# Fitting a nanobody to an acidic site on a halobacterial protein

An acidic surface poses an awkward problem for a binder. Its carboxylates are well solvated, so covering them has a cost that new polar contacts and buried nonpolar surface must repay. The site considered here, on a rhodanese domain-containing protein from Halobacteria, added a complication: arginines and hydrophobic side chains lay among the acids.

Target sequence: MTLTVEPPESPDITNRGLPRALEPADSLEGTSDLRREELEGILRDGAWSEAFNEWAEYTDLDEAEYERIRDAGLFHELDFYWDPLEARLRFEVPTLPSALAEQTDLASKATTELTDLGHIVVERLEDGYVDWGEEGDSGDTWSEETFESG

Starting nanobody (VHH): EVQLVESGGGLVQAGGSLRLFCAASGFDFGNSFMAWLRQAPGKRREWVAYILPKGYARYADSVRDRFTISRDNAKNTVSLQMNSLKPEDTAIYFCAAGPYNPFDYGKRVGDYDHWGQGTQVTVSS

Computed backbone of the complex, before any changes:
């Protein structure tokens, strides 16, 4: 049940292209500021390691399966971004390389497990991000109210 | 045909407990987000808890520490154990299922494709 491994390095998300879910949109032209720099900071400050370790308690991967997925670079290729159209944090699971995709059982496990991890990472990002956002008065109500700590 | 059937609602005194059940059929339950949402009188439907296929669960702040969501993938059931109930928990509780994919993550009503008819929970003060 529990996978006992060191978390891999957190993804480098700041140099990613436009997520596939946003390809028709050009609303962030020029900066591509899907808030990836901020999110990468939160990932590196502990959110990645915490999410990975929590995910490892739920994963069905054994160590050999984990190592094949890790060695394919798939944990590093996860992407995280702020979707400005939906006003929510989102992630994307990478396309599997051909050699892995041809192994049907492992490919299905990899896709499922990376999706689980992506959700857990987003929840950790949202916990830290929401606290920042609430201090920034993020509602649709324009107001002179000040930040509340939380 | 997709079906979600809730049960276990009722009247309970404040401080009491209830356990809700949801029986699911007609879809790939083991690869779905499962959730409980609720709608109090005069309010919008709100997320209460969700659970990923492998058991990772998250809760709205208002119910954290009091409610526990669980799922049994062999039986296609989801349950919600509700402890220390408050009058504010009075609502119709809905079981919901959504696609398990890399874009949706379960805190919005719009994230769910399938809904039960709901079960009433009433907490008397």
């Amino acid at each position: 049940m529990t996978l006992t491994v060191e978390p891999p390095e957190s993804p480098d998300i700041t140099n990613r292209g436009l997520p596939r879910a946003l390809e028709p949109a050009d609303s962030l032209e020029g900066t591509s500021d899907l808030r990836r720099e901020e999110l990468e900071g939160i990932l590196r400050d502990g959110a990645w390691s915490e999410a990975f370790n929590e995910w490892a308690e739920y994963t069905d991967l054994d160590e050999a399966e984990y190592e094949r997925i890790r060695d394919a670079g798939l944990f590093h290729e996860l992407d995280f971004y702020w979707d400005p159209l939906e006003a929510r944090l989102r992630f994307e699971v990478p396309t599997l390389p051909s050699a892995l995709a041809e192994q049907t059982d492992l490919a299905s496990k990899a896709t499922t497990e990376l999706t689980d991890l992506g959700h857990i990472v987003v929840e950790r990002l949202e916990d830290g991000y929401v606290d920042w956002g609430e201090e920034g008065d993020s509602g649709d109500t324009w107001s002179e109210e000040t930040f509340e700590s939380g | 045909e997709v079906q979600l059937v809730e049960s276990g609602g009722g009247l309970v005194q404040a401080g009491g407990s209830l356990r809700l059940f949801c029986a699911a059929s007609g879809f790939d339950f083991g690869n779905s987000f499962m959730a409980w949402l609720r709608q109090a009188p005069g309010k919008r439907r709100e997320w209460v808890a969700y659970i990923l296929p492998k058991g990772y669960a998250r809760y709205a702040d208002s119910v954290r520490d009091r409610f526990t969501i669980s799922r049994d993938n062999a039986k296609n059931t989801v349950s919600l154990q509700m402890n220390s109930l408050k009058p504010e928990d009075t609502a119709i509780y809905f079981c919901a299922a959504g696609p398990y994919n890399p874009f949706d993550y379960g805190k919005r009503v719009g994230d769910y494709d399938h809904w039960g008819q709901g079960t009433q929970v009433t907490v008397s003060s």

All structures and changes in binding were predicted by computation, and none was checked by experiment. Residues are numbered sequentially along each chain, not by an antibody scheme.

At the start, the binder's CDR2 lay against the target's helices, CDR1 touched target H119, and CDR3 reached from the helices to the strand residues around target R88 and F91. Each variant was built on the running best and compared with it.

## CDR2 and the central stretch of CDR3

The first variant combined R58→T in CDR2 with P102→V and F103→Y in CDR3, and it ranked higher than the start. Binder T58 still rested against target E123 but lacked the arginine's salt bridges to E123 and D127. The proline had covered target F91, E92 and V93, whereas valine only grazed T115. The new tyrosine took over target F91 and V93, giving up the phenylalanine's contacts with A21, R90 and E92, including a backbone hydrogen bond. These exchanges did not obviously explain the gain. All three mutations were carried forward.

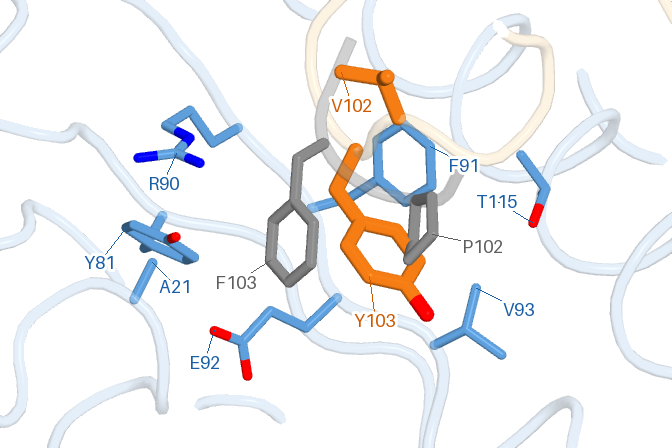
F103→Y and P102→V near target R90, F91 and V93, with old side chains gray, new ones orange and target residues blue. Throughout, dashed lines are the polar contacts of just the one model drawn; a bond that most other predictions lack is treated as absent in the text.

With L52→G, G55→Y and Y100→I, predicted binding was far weaker. Binder L52 had lain against target D116 and H119, and G55 had skimmed target Y58. Binder Y100 had touched target T112 and T115 and formed hydrogen bonds to T112 and D116. The variant could not be placed reliably, so lost packing, lost hydrogen bonds and crowding at the former glycine were only possible causes.

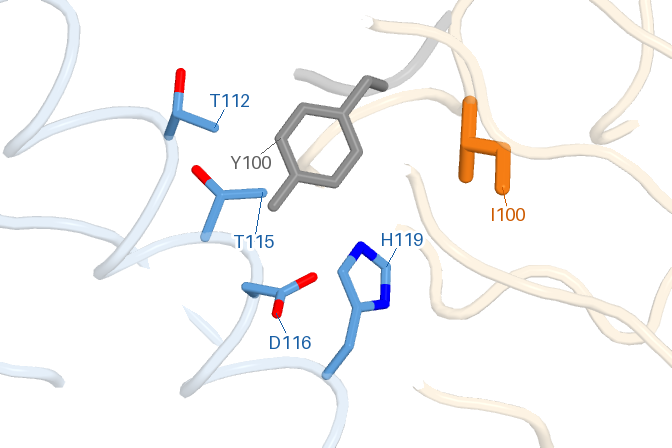
Y100→I, laid onto the earlier pose, beside target T112, T115, D116 and H119.

Pairing K54→D with Y105→H was computed to be strongly unfavorable. Binder K54 had formed a salt bridge with target D60, while Y105 had contacted target R88 and V122 and hydrogen-bonded to E126. No dependable pose emerged. An aspartate facing D60 would be expected to turn attraction into repulsion, although the histidine may also have contributed.

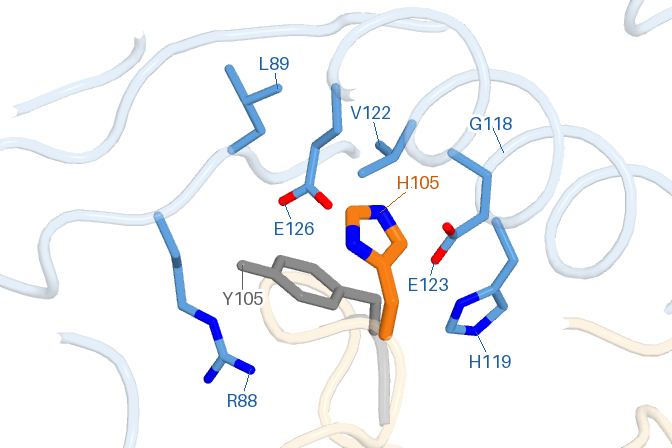
Y105→H, overlaid on the earlier pose, among target R88, V122 and E126.

Y100→F together with V102→P came out ahead in the prediction. Without the hydroxyl, binder position 100 lost its hydrogen bonds, but the ring settled against target T115, D116 and H119. The restored proline met target F91 and may have stiffened the loop. Elsewhere, binder N101 gained a backbone hydrogen bond to target H119, K54 shifted its packing from target D60 to E113, and L52 left target D116. Both mutations entered the running best, with their separate effects unresolved.

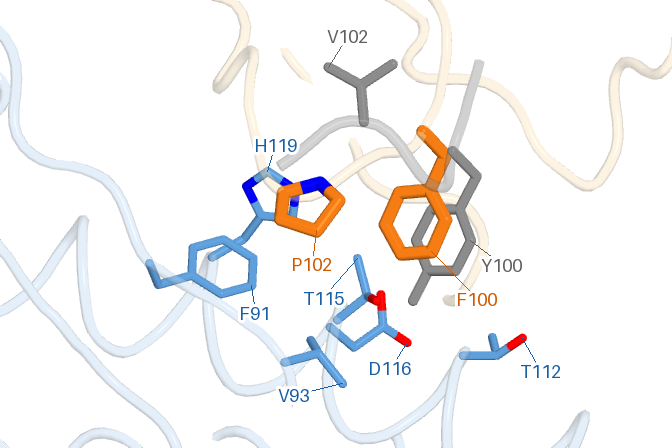
Y100→F and V102→P with target F91, T115, D116 and H119.

## Around target H119 and R88

The variant carrying L52→D and R108→Y ranked far lower. Binder L52 had leaned on target H119. Binder R108 had hydrogen-bonded to the backbone of target E86 and A87, formed a salt bridge with E86, and lain against R88 despite their like charges. The new arrangement was uncertain, but tyrosine could not supply that salt bridge, and aspartate brought negative charge toward an acidic helix.

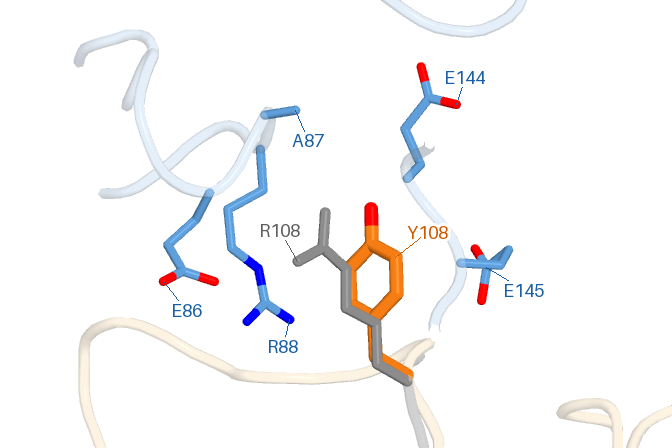
R108→Y, placed on the earlier pose, near target E86, A87 and R88.

F33→T in CDR1 and G55→M in CDR2 were together predicted to be very harmful. Threonine lost the contact that the binder's phenylalanine had made with target H119, while methionine, like the glycine before it, only brushed target Y58. So small a change in contacts hardly explained the result. The loops may have depended on a hydrophobic residue at 33 or on glycine's backbone freedom at 55.

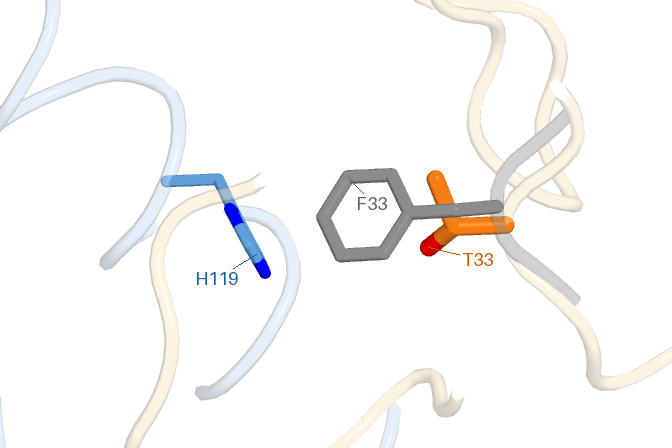
F33→T beside target H119.

Combining R108→D with Y112→H left the design far behind in the prediction. Binder Y112 had made no lasting contact with the target, whereas R108 had engaged target E86, A87 and R88. Reversing the charge beside E86 was the more apparent liability, but the variant had no trustworthy pose, and an effect of the histidine on CDR3 shape remained possible.

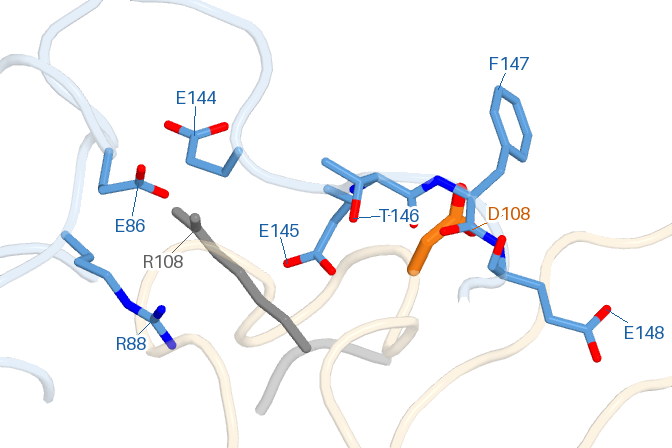
R108→D, superimposed on the earlier pose, near target E86 and R88.

Predicted binding was much weaker with Y103→N and R108→P. In the running best, binder Y103 rested on target A21 and R90 and made a backbone hydrogen bond to R90. Asparagine offered less surface for that packing, while proline could not reproduce the arginine's bonds to target E86 and A87 and might have bent the loop. No reliable complex was available to distinguish these explanations.

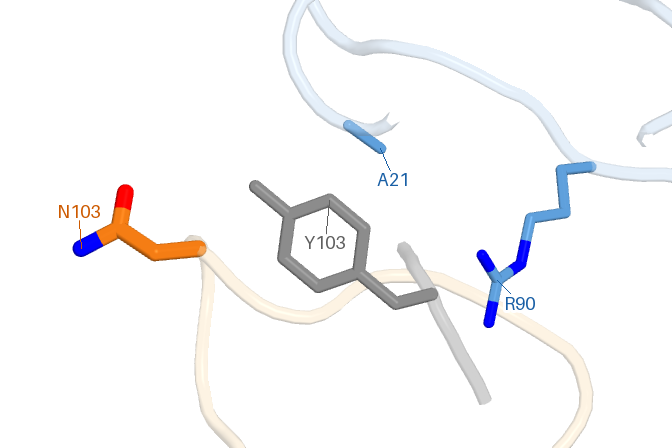
Y103→N, laid onto the earlier pose, beside target A21 and R90.

F33→I with Y105→E was computed to be favorable. Isoleucine kept only a glancing contact with target H119. Binder position 105 exchanged the tyrosine's contacts with target R88 and L89 for one with V122, which put the glutamate close to the like charges of target E123 and E126. Binder Y50 also lost its hydrogen bond to E123.

Those changes did not account for a gain, but others may have: binder F100 now reached target T112, and Y103 added a backbone hydrogen bond to target R88. A better seating of CDR3 perhaps outweighed the local repulsion. This variant became the running best.

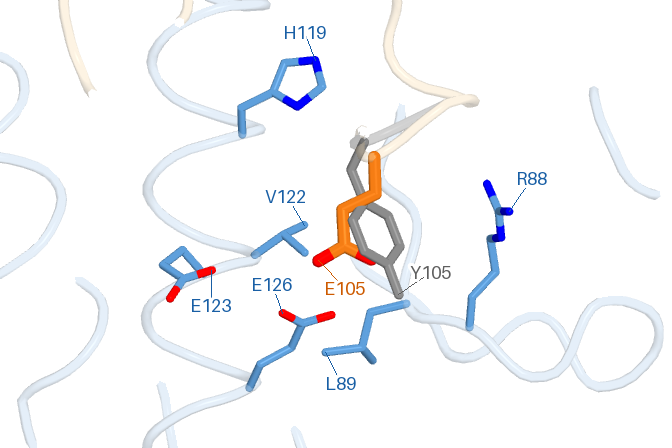
Y105→E among target R88, L89, V122, E123 and E126.

## The charged flanks of the site

A variant with Y56→Q, R108→I and D111→N ranked much lower. The ring of binder Y56 had lain against target E54, Y58 and I120. On the other flank, binder R108 and D111 had formed salt bridges with target E86 and R88, respectively. The mutations removed the ring and both charges at once, which may explain why no convincing pose was found.

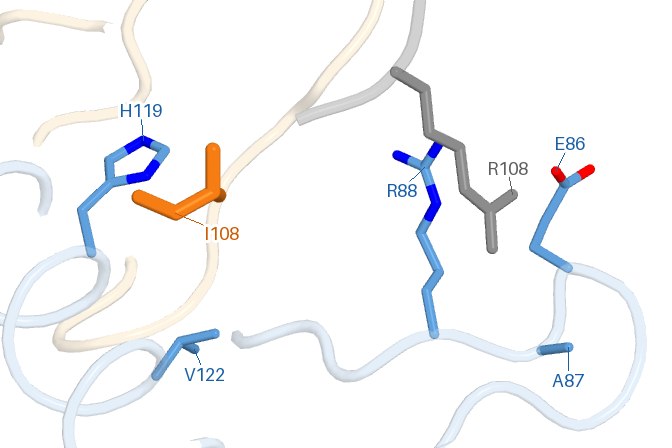
R108→I, overlaid on the earlier pose, near target E86, A87 and R88.

The combination of Y56→N, K107→R and D111→S was predicted to be severely harmful. Binder K107 had bridged target E123 and E126, and arginine at least preserved its charge. The other mutations again removed the ring beside target I120 and the acidic partner of target R88, making them the likelier causes. That remained an inference, since the variant's placement was unresolved.

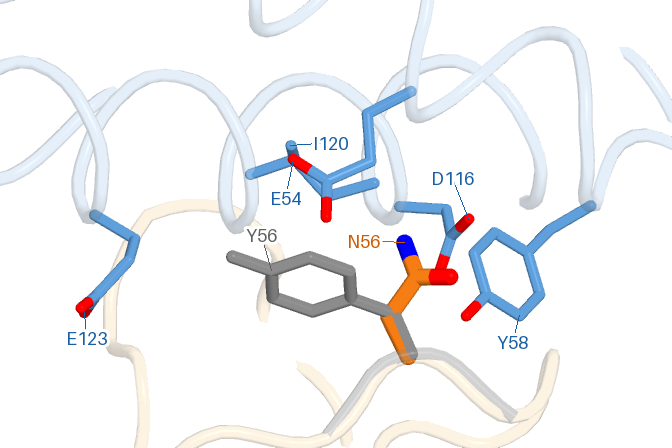
Y56→N, set onto the earlier pose, with target E54, Y58 and I120.

K54→I plus N101→Y came out far behind in the prediction. Isoleucine touched target Y58 and D116 but could not replace the lysine's salt bridges to D60 and E113. Binder position 101 lost its backbone hydrogen bond to target H119 and only grazed T115. The whole binder shifted, with P102 leaving target F91 and Y103 losing its backbone hydrogen bonds to target R88 and R90. A regained hydrogen bond from binder Y50 to target E123, and packing of Y103 against R90, apparently did not compensate.

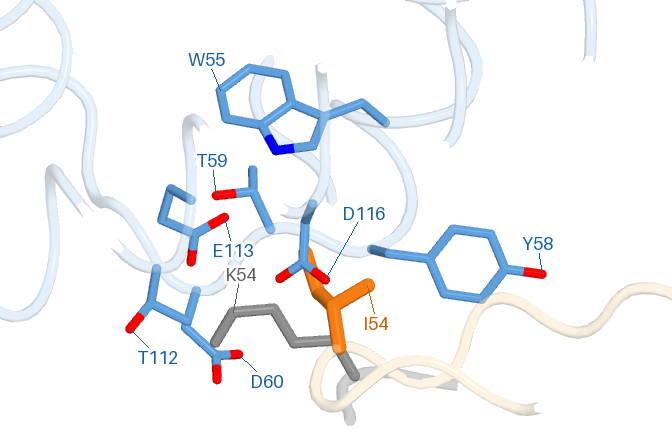
K54→I among target Y58, D60, E113 and D116.

## CDR3 along the target's strands

With P102→S and E105→S, the design ranked lower. Binder S102 made no steady contact where proline had met target F91. Binder S105 shed the charge near the target's glutamates and hydrogen-bonded to target R88, which also gained a salt bridge from binder D104. Despite these attractive polar contacts, losing the proline's packing or rigidity may have mattered more.

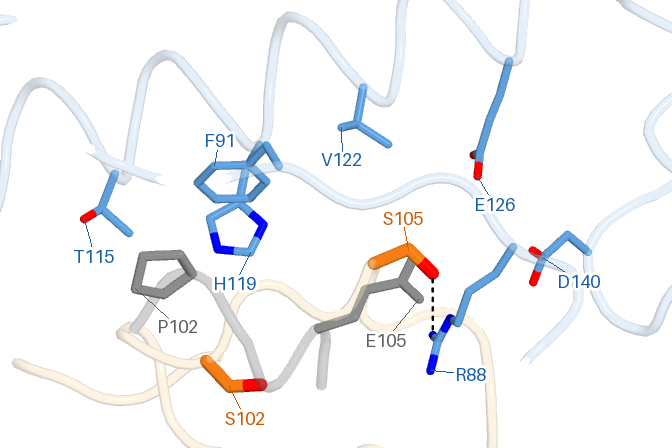
E105→S and P102→S with target R88, F91, V122 and E126.

F100→V and R108→M were jointly computed to be highly unfavorable. The binder's phenylalanine had spanned target T112, T115, D116 and H119, of which valine reached only T115. Methionine still lay along target R88 but made none of the arginine's polar bonds to E86 and A87. Each replacement preserved only part of its predecessor's role, and either could have driven the decline.

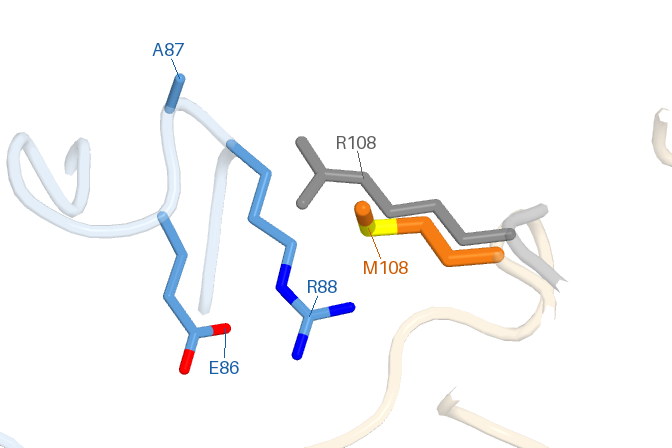
R108→M beside target E86, A87 and R88.

Predicted binding was weaker when P102→S and E105→S were joined by R108→K. This time binder S102 did touch target F91, while S105 only skimmed target R88 and H119. Lysine kept the contact with R88 and the hydrogen bond to the backbone of target E86, but lost the bond to A87 and the salt bridge. The serine pair had already ranked lower without it, so lysine's own cost was unclear.

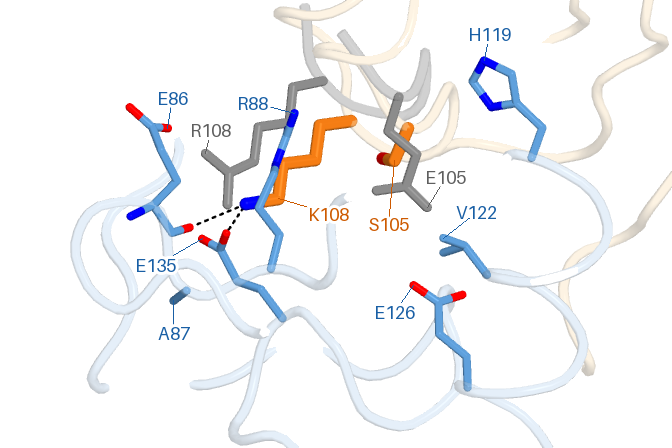
R108→K and E105→S near target E86, A87, R88 and H119.

## The helical face and its borders

The variant with Y56→R and P102→Y ranked far below the running best. Binder R56 formed salt bridges with target E54 and E123 and kept contact with I120, but lost target Y58. Binder Y102 spread over target F91, E92 and V93. Elsewhere, binder D104 gained salt bridges to target R88 and R90, while R108 lost its bridge to target E86 and K54 its packing against target E113. The contacts alone did not explain so large a fall, a reminder that added salt bridges need not improve a design.

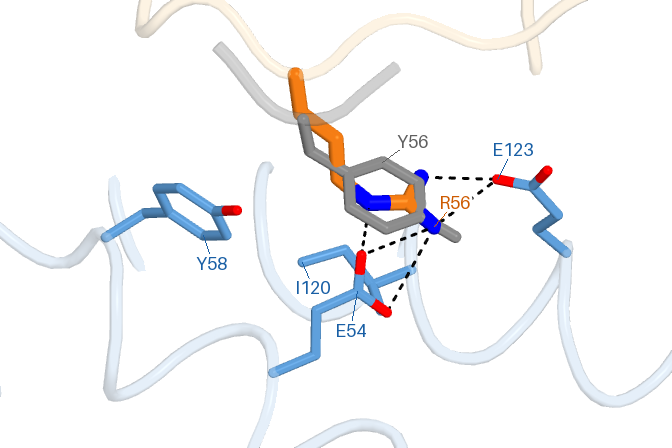
Y56→R among target E54, Y58, I120 and E123.

Introducing K54→W and N101→I was predicted to do substantial harm. Tryptophan removed the binder's positive charge between target D60 and E113 and added considerable bulk. Binder N101 had bonded to target H119 through a backbone hydrogen bond, so isoleucine might have acted by altering loop shape. The modelled pose was too uncertain to support either idea directly.

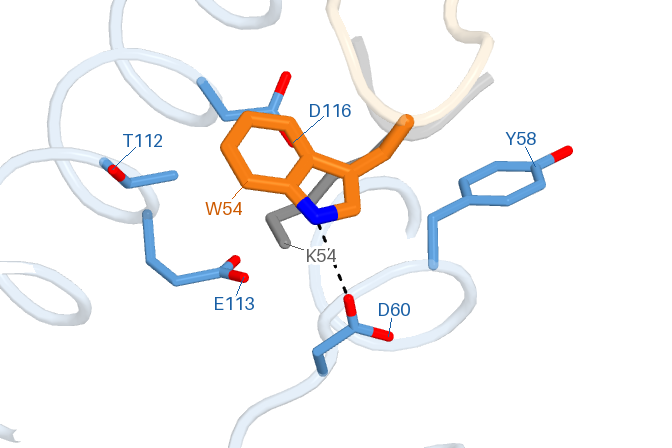
K54→W, superimposed on the earlier pose, near target Y58, D60 and E113.

F100→W with E105→Y gave far weaker predicted binding. Tryptophan touched the same target residues as phenylalanine, and binder Y105 lay against target V122 and hydrogen-bonded to E126. Binder Y50, L52 and K54 gained contacts, but K54 lost its salt bridge to target E113 and Y103 its backbone hydrogen bond to target R88. The larger side chains may have unseated their neighbors, although the local contacts gave little sign of trouble.

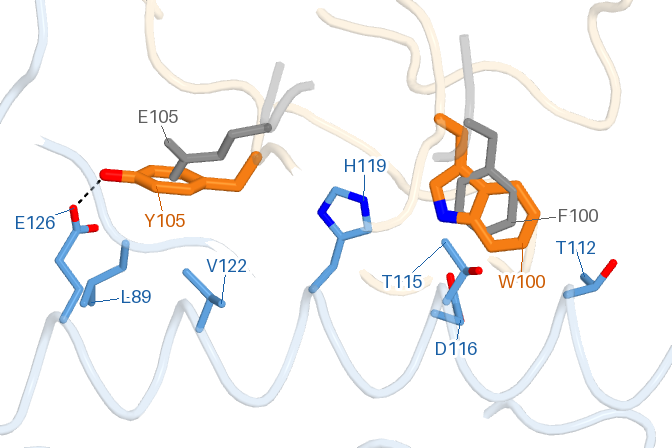
E105→Y and F100→W with target T115, D116, H119, V122 and E126.

## The interface as a whole

The overall best was the variant that introduced F33→I and Y105→E. It also carried R58→T, Y100→F and F103→Y, with proline back at 102. It ranked far higher than the start, and its interface was predicted with confidence.

Final nanobody: EVQLVESGGGLVQAGGSLRLFCAASGFDFGNSIMAWLRQAPGKRREWVAYILPKGYATYADSVRDRFTISRDNAKNTVSLQMNSLKPEDTAIYFCAAGPFNPYDEGKRVGDYDHWGQGTQVTVSS

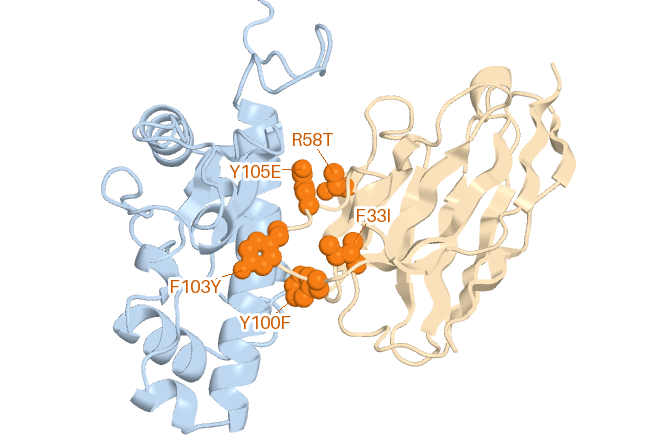
The final complex, with the target pale blue, the binder pale orange and side chains that differ from the start as orange spheres.

Because mutations came in groups, preferences at single positions remained inferences. At the center, the predictions favored phenylalanine at binder position 100, lying along the target helix from T112 to H119. Beside it, they favored N101 with its backbone bond to target H119, proline at 102 against target F91, and an aromatic residue at 103 with backbone bonds to target R88 and R90. Hydrophobic residues at binder 33 and 52, glycine at 55 and tyrosine at 56 persisted in every running best.

Around that center, the predictions favored matched charges: binder K54 with target D60 and E113, K107 with target E123 and E126, R108 with target E86 and the adjoining backbone, and D111 with target R88. Not every acid needed a partner, since the best design placed threonine at 58 and glutamate at 105 beside target E123.

The predictions disfavored variants that removed the charges at binder 54, 108 or 111, replaced the ring at 56, or put a branched aliphatic residue or tryptophan at 100. They generally favored keeping CDR3 seated and the flanking charge pairs intact over adding new polar contacts.